Mutating a minibinder against the manganese transport regulator

The starting design is a minibinder of 66 residues that lays an N-terminal loop and two helices against a mostly helical surface of the manganese transport regulator from Bacillota. All structures and changes in binding described here are computed, and none is measured.

Target sequence: MSKGFYTFNNYLKSNIGIITASMEDYIEMIYRLSHDKGFTRVGDLSKELNVKPASTTKMIRKLNELSLVIYERYGYIRLTEDGNIYGEYLLYRHNTVEKFLNIIGATKNVLEETEKIEHVLSKDTFERIENFIEIIDNYPIIRERLGNTK

Starting design: MTSIADFLNPRFLRYSYRKYAAENRPKLRAQGLSPEEVERVLAETFAGRIARKRERMAAQDRWLAQ

The two are predicted to dock like this:
Amino acid sequence: MSKGFYTFNNYLKSNIGIITASMEDYIEMIYRLSHDKGFTRVGDLSKELNVKPASTTKMIRKLNELSLVIYERYGYIRLTEDGNIYGEYLLYRHNTVEKFLNIIGATKNVLEETEKIEHVLSKDTFERIENFIEIIDNYPIIRERLGNTK
Amino acid sequence: MTSIADFLNPRFLRYSYRKYAAENRPKLRAQGLSPEEVERVLAETFAGRIARKRERMAAQDRWLAQ
Repeated sequence: MSKGFYTFNNYLKSNIGIITASMEDYIEMIYRLSHDKGFTRVGDLSKELNVKPASTTKMIRKLNELSLVIYERYGYIRLTEDGNIYGEYLLYRHNTVEKFLNIIGATKNVLEETEKIEHVLSKDTFERIENFIEIIDNYPIIRERLGNTK
Repeated sequence: MTSIADFLNPRFLRYSYRKYAAENRPKLRAQGLSPEEVERVLAETFAGRIARKRERMAAQDRWLAQ
């Protein structure tokens, strides 16, 4: 049986198609940390996520079962091709929500609010935010006025 | 929650291609490729990456529908 068949069996036995917010945080952080060298380590990932290494290892095994990461000897972690695309998407979504909040002038807690909002947006709502940004980018005077409440 | 199908968002794919191209265009130019060949190689390589993802997702969908 190929790796594709093993992933299919996991689809039948686990919550296939459901990626939790915690899993997304891990995938996004692995993407950020592994950008330059193609890998990260359990220690670095644990530190950046402010979690215990045992928790990181447990999550990495779940992500490996979903074929999103490769867990190698000595705590090395790499994204699969699918994991890399997913991580890039998650960072894109994060940056898009952050940009939206900046455009509307919500600047005091932008990072915290971005992280709270990004996981709960429906696909349709996120796409409407994308459309708003695309339109408003063509109207810089209006964009400036939205950011200025005076 | 994000589904795997969210990767096929057209605006994300456009963003992802522009980033991929910006990172890889200088490398291909250093290999001596013409500007036209550089753009062709960029598009083909990126399309191959996305096509493999689509085929994996389609195979999963076909299996579930049985």

The binder's loop rests F7 on target I85, Y86 and Y89. Helix 1 sets F12 against target E88, Y89 and Y92 and extends R11 toward target E130, N131 and E134. Helix 2 presents the basic R52, K53 and R56 to the acidic target pair E81 and D82. Each trial mutates the baseline, meaning the best design so far, and is compared with it.

Trial 1. F7A scores below the baseline and is dropped. The phenylalanine in the binder's loop covers target I85, Y86 and Y89, whereas the alanine variant cannot be placed reliably. The starting design probably depends on this large hydrophobic ring to seat its loop.

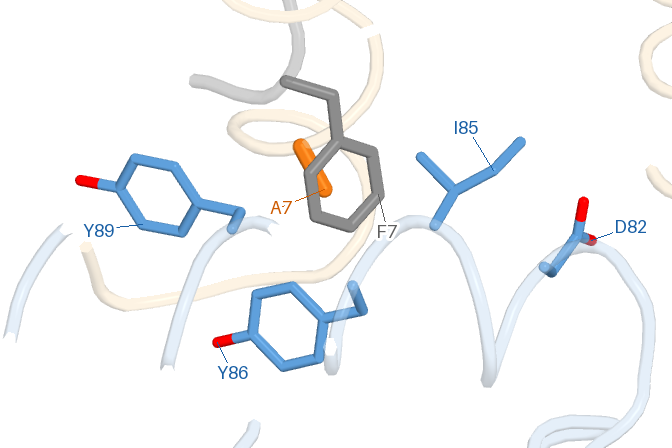
F7A beside target I85, Y86 and Y89, with the old side chain gray, the new one orange and target residues blue. Throughout, dashed lines are the polar contacts of just the one model drawn; the description keeps to bonds found in a majority of the models.

Trial 2. R11A is predicted to diminish binding. In helix 1, the arginine lies against target E130 and N131, hydrogen bonds to N131 and forms a salt bridge with E134. Alanine has neither the reach nor the charge for these interactions, and its model has no dependable orientation. Arginine stays.

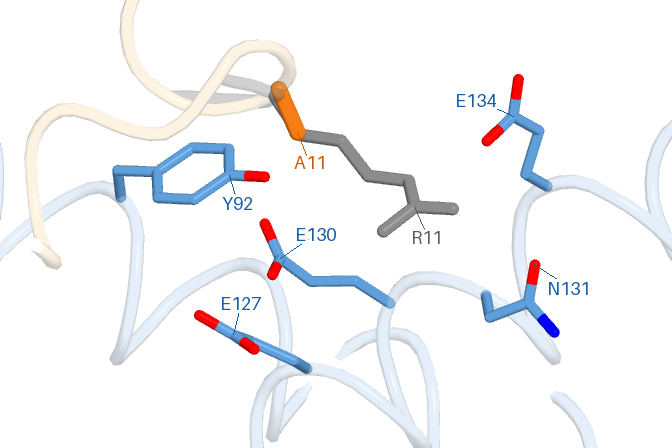
R11A laid onto the earlier design's pose, near target E130, N131 and E134.

Trial 3. R11H also scores below the baseline, and its placement is uncertain. Histidine can form hydrogen bonds, but it is shorter than arginine and mostly neutral, so it is probably a poor partner for target E134.

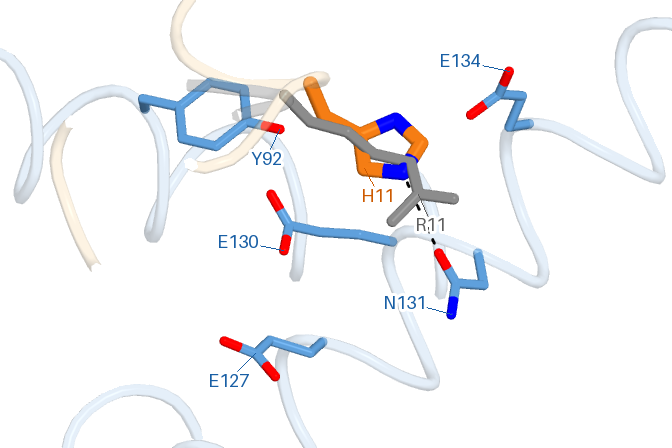
R11H with target E130, N131 and E134.

Trial 4. With R11Y, predicted binding again diminishes. Tyrosine offers bulk and a hydroxyl group, yet no trustworthy arrangement emerges. Taken together, the substitutions suggest that this acidic patch of the target prefers a long, positively charged side chain. The starting design remains the baseline.

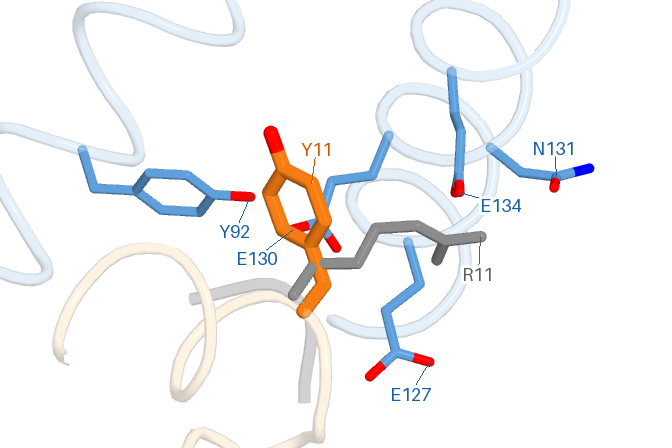
R11Y laid onto the earlier design's pose, beside target E130, N131 and E134.

Trial 5. N9P is predicted to boost binding and is carried forward. The asparagine, in the loop just before helix 1, hydrogen bonds to target E130; proline instead nestles against target Y89, F126 and E127. The binder shifts, bringing its I4 onto target D82 and its L8 onto target Y89, while its F7 leaves Y89 and its K53 loses D82, salt bridge included. Proline's nonpolar ring suits aromatic neighbors, and its restricted backbone may also steady the loop.

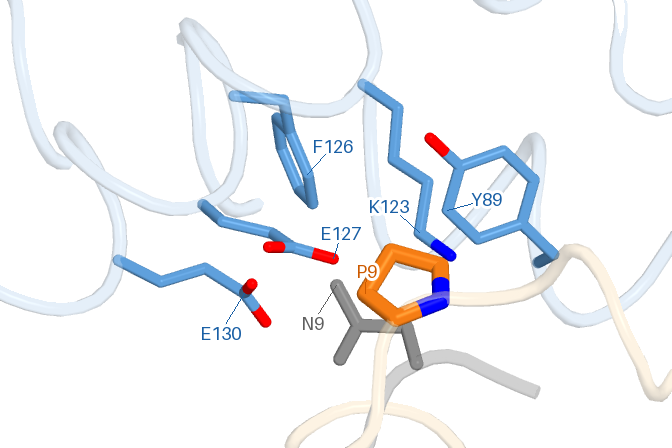
N9P among target Y89, F126, E127 and E130.

Trial 6. K53F scores far above the baseline and takes its place. The lysine in helix 2 has no persistent partner at this stage, whereas phenylalanine lies across target D82, I85 and Y86. The binder moves again: its F7 regains target Y89, its Y15 meets target E88 and its R52 pairs with target E81, although its I4 leaves D82. Covering the nonpolar surface of target I85 and Y86 is a likely source of the gain.

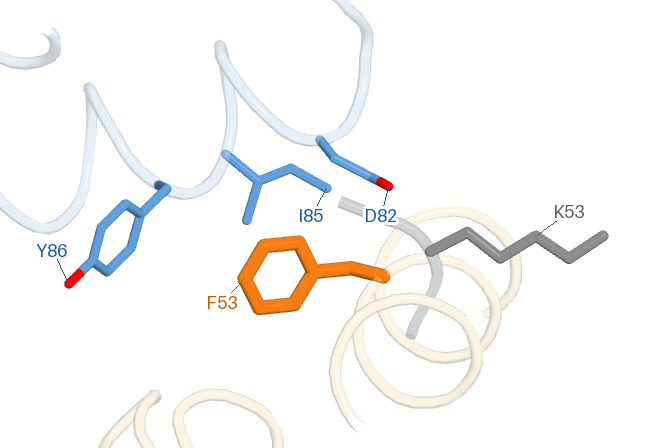
K53F at target D82, I85 and Y86, with the old binder laid onto the new pose.

Trial 7. F12K/D61P is predicted to diminish binding greatly and is rejected. Binder F12 sits against target E88, Y89 and Y92, while binder D61 only grazes target I18; the variant cannot be positioned with confidence. Lysine puts a charge where a ring meets tyrosines, and proline may distort helix 2. Either or both could be responsible.

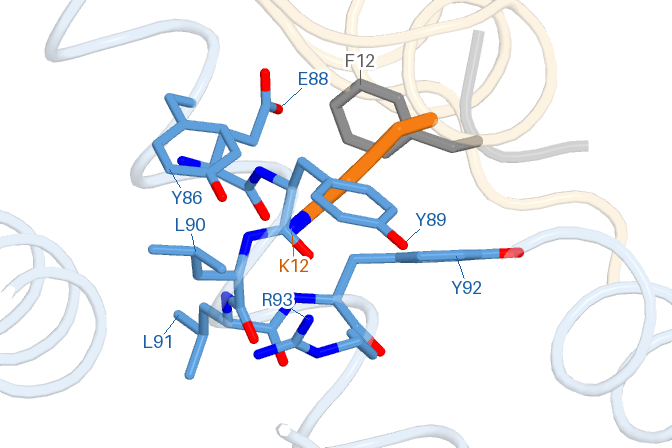
F12K laid onto the earlier design's pose, near target E88, Y89 and Y92.

Trial 8. L8V/R49L scores below the baseline and is not kept. In the loop, the shorter valine loses leucine's hold on target Y89. In helix 2, L49 still touches target E81 but gives up I85, and it lacks arginine's complementary charge. New contacts from binder M1 and L64 to target I19 and G17 apparently do not compensate, and the cost cannot be assigned to one mutation.

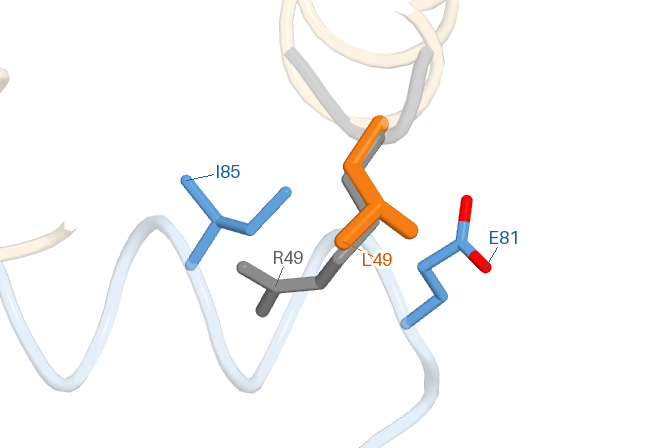
R49L beside target E81 and I85.

Trial 9. F7Y/F12M scores far below the baseline, so both phenylalanines stay. The new loop tyrosine leaves target Y86 and Y89 for K123 and E127, hydrogen bonding to the latter. Methionine keeps the partners of binder F12, though a flexible chain may fit them less well than a flat ring. Nearby, binder P9 trades target E127 for Y92, and binder R11 gains a salt bridge to target E130 but loses packing against N131. Either mutation could underlie the decline.

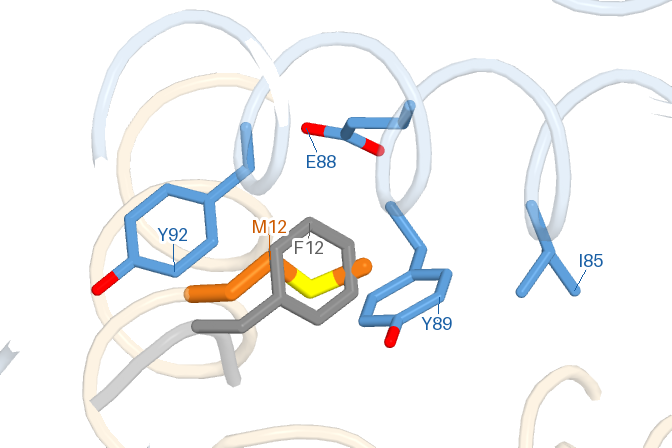
F12M with target E88, Y89 and Y92.

Trial 10. F7M/Y15W scores about level with the baseline and is not adopted. Methionine only brushes target Y89 and K123, giving up the ring's packing on Y86 and Y89, while tryptophan in helix 1 keeps tyrosine's contacts with target E88 and Y92. Either the loop's ring now matters little or the two mutations offset each other.

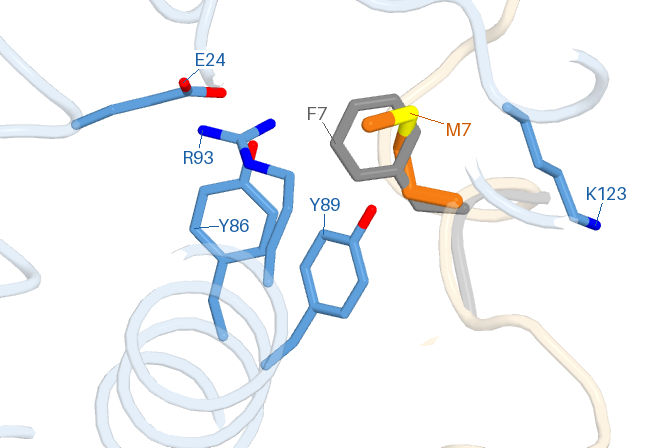
F7M near target Y86, Y89 and K123.

Trial 11. I4P leaves predicted binding essentially unchanged. The loop isoleucine touches target Y86, and proline finds no lasting partner, which suggests that this contact contributes little. The baseline keeps isoleucine.

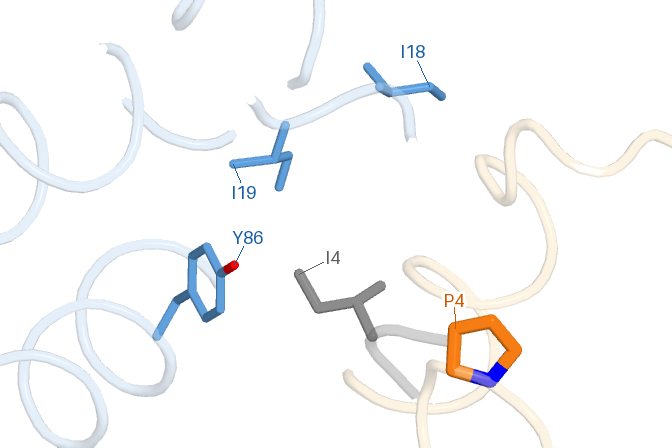
I4P near target I18, I19 and Y86.

Trial 12. L64V makes no appreciable difference to predicted binding, and leucine stays. Both side chains, near the end of helix 2, reach target I18, so the smaller hydrophobic group seems sufficient. Binder I4 loses target Y86, again without evident cost.

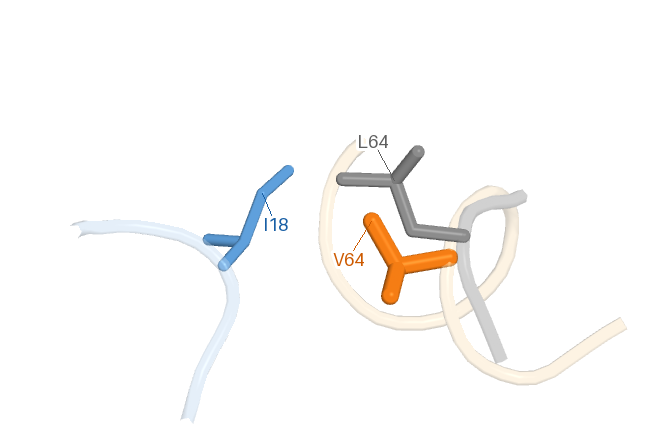
L64V beside target I18.

Trial 13. R49M scores on a par with the baseline, which stands. Methionine holds target E81 and lets go of I85, much as leucine does in trial 8. A positive charge therefore seems unnecessary here. This hints that L8V contributes to the earlier loss, although leucine and methionine need not behave alike.

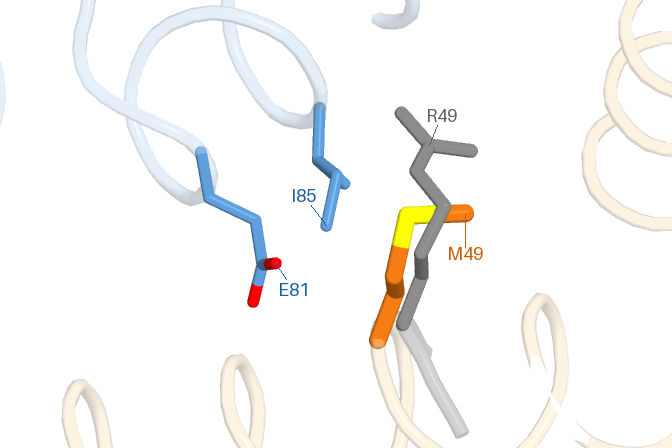
R49M with target E81 and I85.

Trial 14. F7A/K19R is predicted to boost binding, and both mutations enter the baseline. Alanine merely skims target Y86, Y89 and K123, while arginine in helix 1 repeats lysine's hydrogen bond to target Y31 and salt bridge with E88. Binder Y15 and R56 lose packing against target E88 and D82, respectively. These contacts do not explain the gain, and neither mutation can take sole credit. The contrast with trial 1 shows that context matters: binder P9 and F53 may now supply the anchoring that F7 gives the starting design.

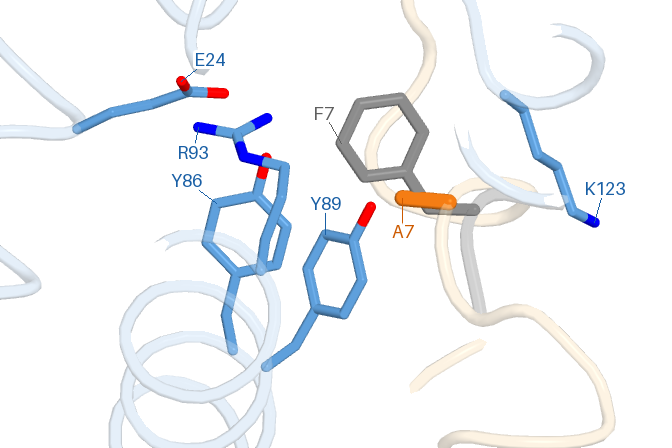
F7A near target Y86, Y89 and K123.

Trial 15. For L8S/R11L, predicted binding diminishes sharply, and the pair is discarded. Serine releases target Y89. Leucine touches target E130 and E134 but cannot make arginine's hydrogen bond to N131 or salt bridge with E134. The binder shifts, gaining contacts through its F12 and R52 while its loop loses target I19, Y86 and K123. The result agrees with the other replacements of binder R11, though L8S may share the blame.

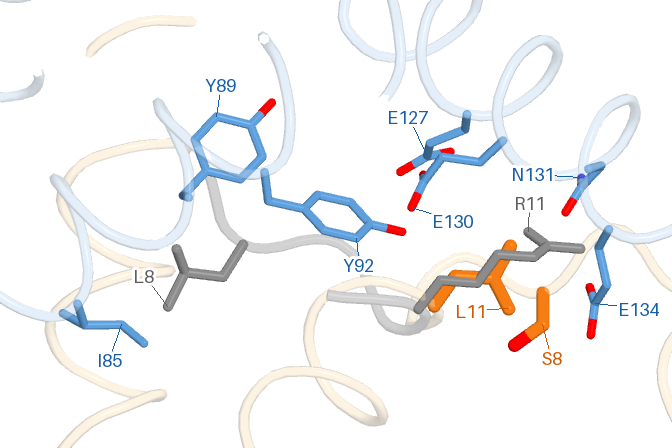
L8S/R11L with target Y89, E130, N131 and E134.

Trial 16. F53L scores below the baseline, so phenylalanine is retained. Leucine keeps target D82 and I85 but misses Y86, and binder M57 comes away from target L68 and D82. A new backbone hydrogen bond links binder A7 to target Y89. Hydrophobic character alone appears insufficient; the broader aromatic ring probably spans this patch better.

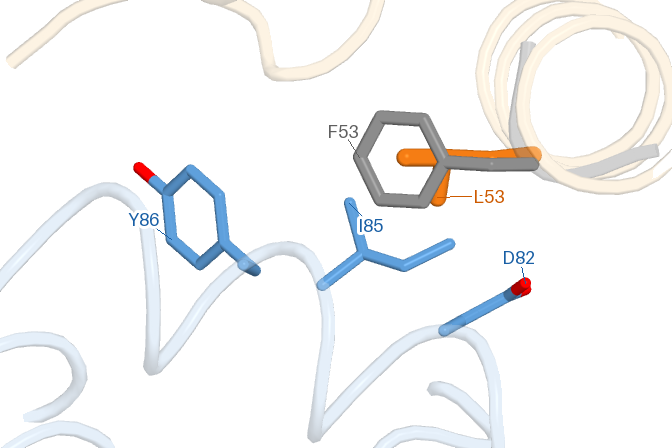
F53L at target D82, I85 and Y86.

Trial 17. R56Y is predicted to diminish binding and is set aside. The arginine in helix 2 forms salt bridges with target E81 and D82. Tyrosine instead leans on target L66, L68 and D82 and hydrogen bonds to the L66 backbone, while binder I4, I50 and M57 lose target I19, I85 and L68, respectively. The new contacts probably fail to repay the lost charge pairing and packing.

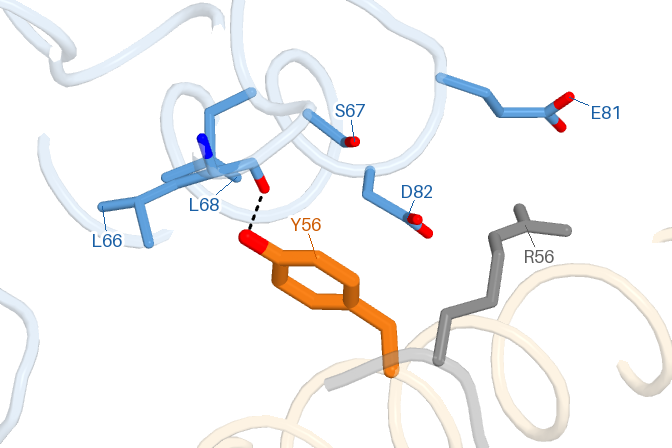
R56Y among target L66, L68, E81 and D82.

Trial 18. R52A scores about the same as the baseline and is not carried forward. Alanine removes this helix 2 position's salt bridge with target E81, and binder R56 loses its own bridge to that residue. Pairing with target E81 thus seems to add little, as is common for salt bridges exposed to water.

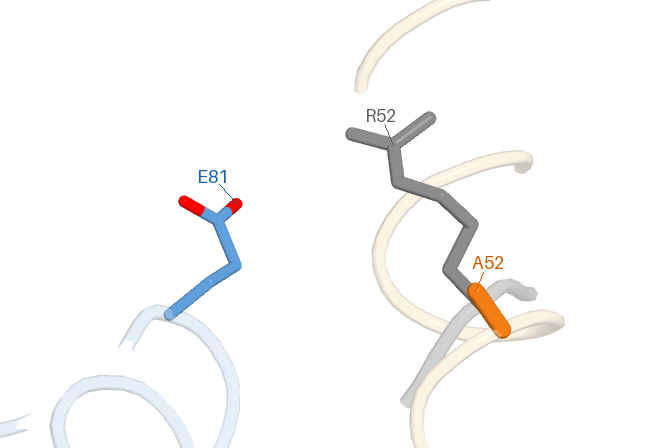
R52A beside target E81.

Trial 19. I4W/F53K scores far below the baseline and is rejected. The loop tryptophan keeps target Y86 but loses I19. Lysine, like leucine in trial 16, reaches target D82 and I85 without Y86, and binder M57 again loses target L68 and D82. Trials 6 and 16 make the missing phenylalanine the likely main cause, though tryptophan may add to it.

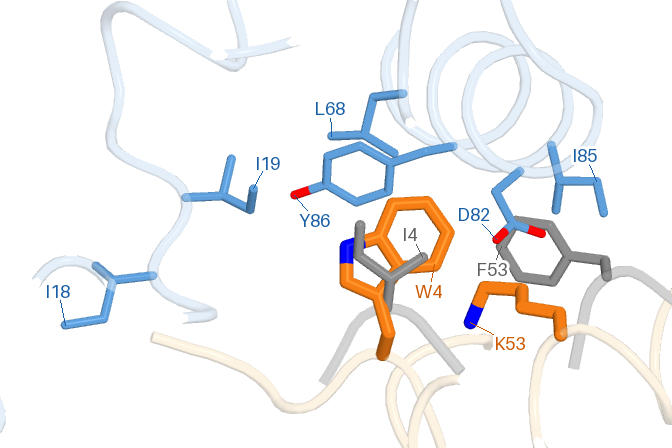
I4W/F53K with target I19, L68, D82, I85 and Y86.

The best design in the series is the variant from trial 14, which carries F7A/N9P/K19R/K53F. It scores far above the starting design, and its interface is predicted with confidence.

Final design: MTSIADALPPRFLRYSYRRYAAENRPKLRAQGLSPEEVERVLAETFAGRIARFRERMAAQDRWLAQ

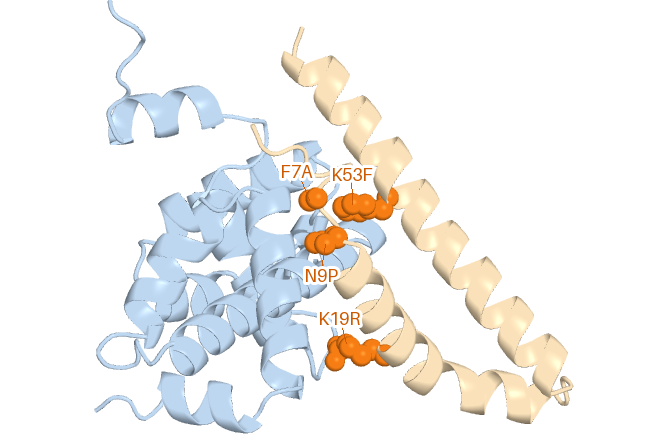
The whole final complex, with the target pale blue, the binder pale orange and the side chains that differ from the start as orange spheres.

Against this target, the predictions favor a binder that covers the nonpolar surface around target I85, Y86 and Y89 and meets selected acidic residues with arginine. The clearest preferences in the binder are phenylalanine at 53, spanning target I85 and Y86; proline at 9, against target Y89 and F126; arginine at 11, facing target N131 and E134; and arginine at 56, beside target D82. Paired mutations also support, less directly, phenylalanine at 12, leucine at 8, and arginine at 19 together with alanine at 7. Binder positions 4, 49, 52 and 64 tolerate the single substitutions tried. The predictions disfavor leucine or lysine at 53 and neutral replacements at 11, and they advise against trading the charge at 56 for a tyrosine ring.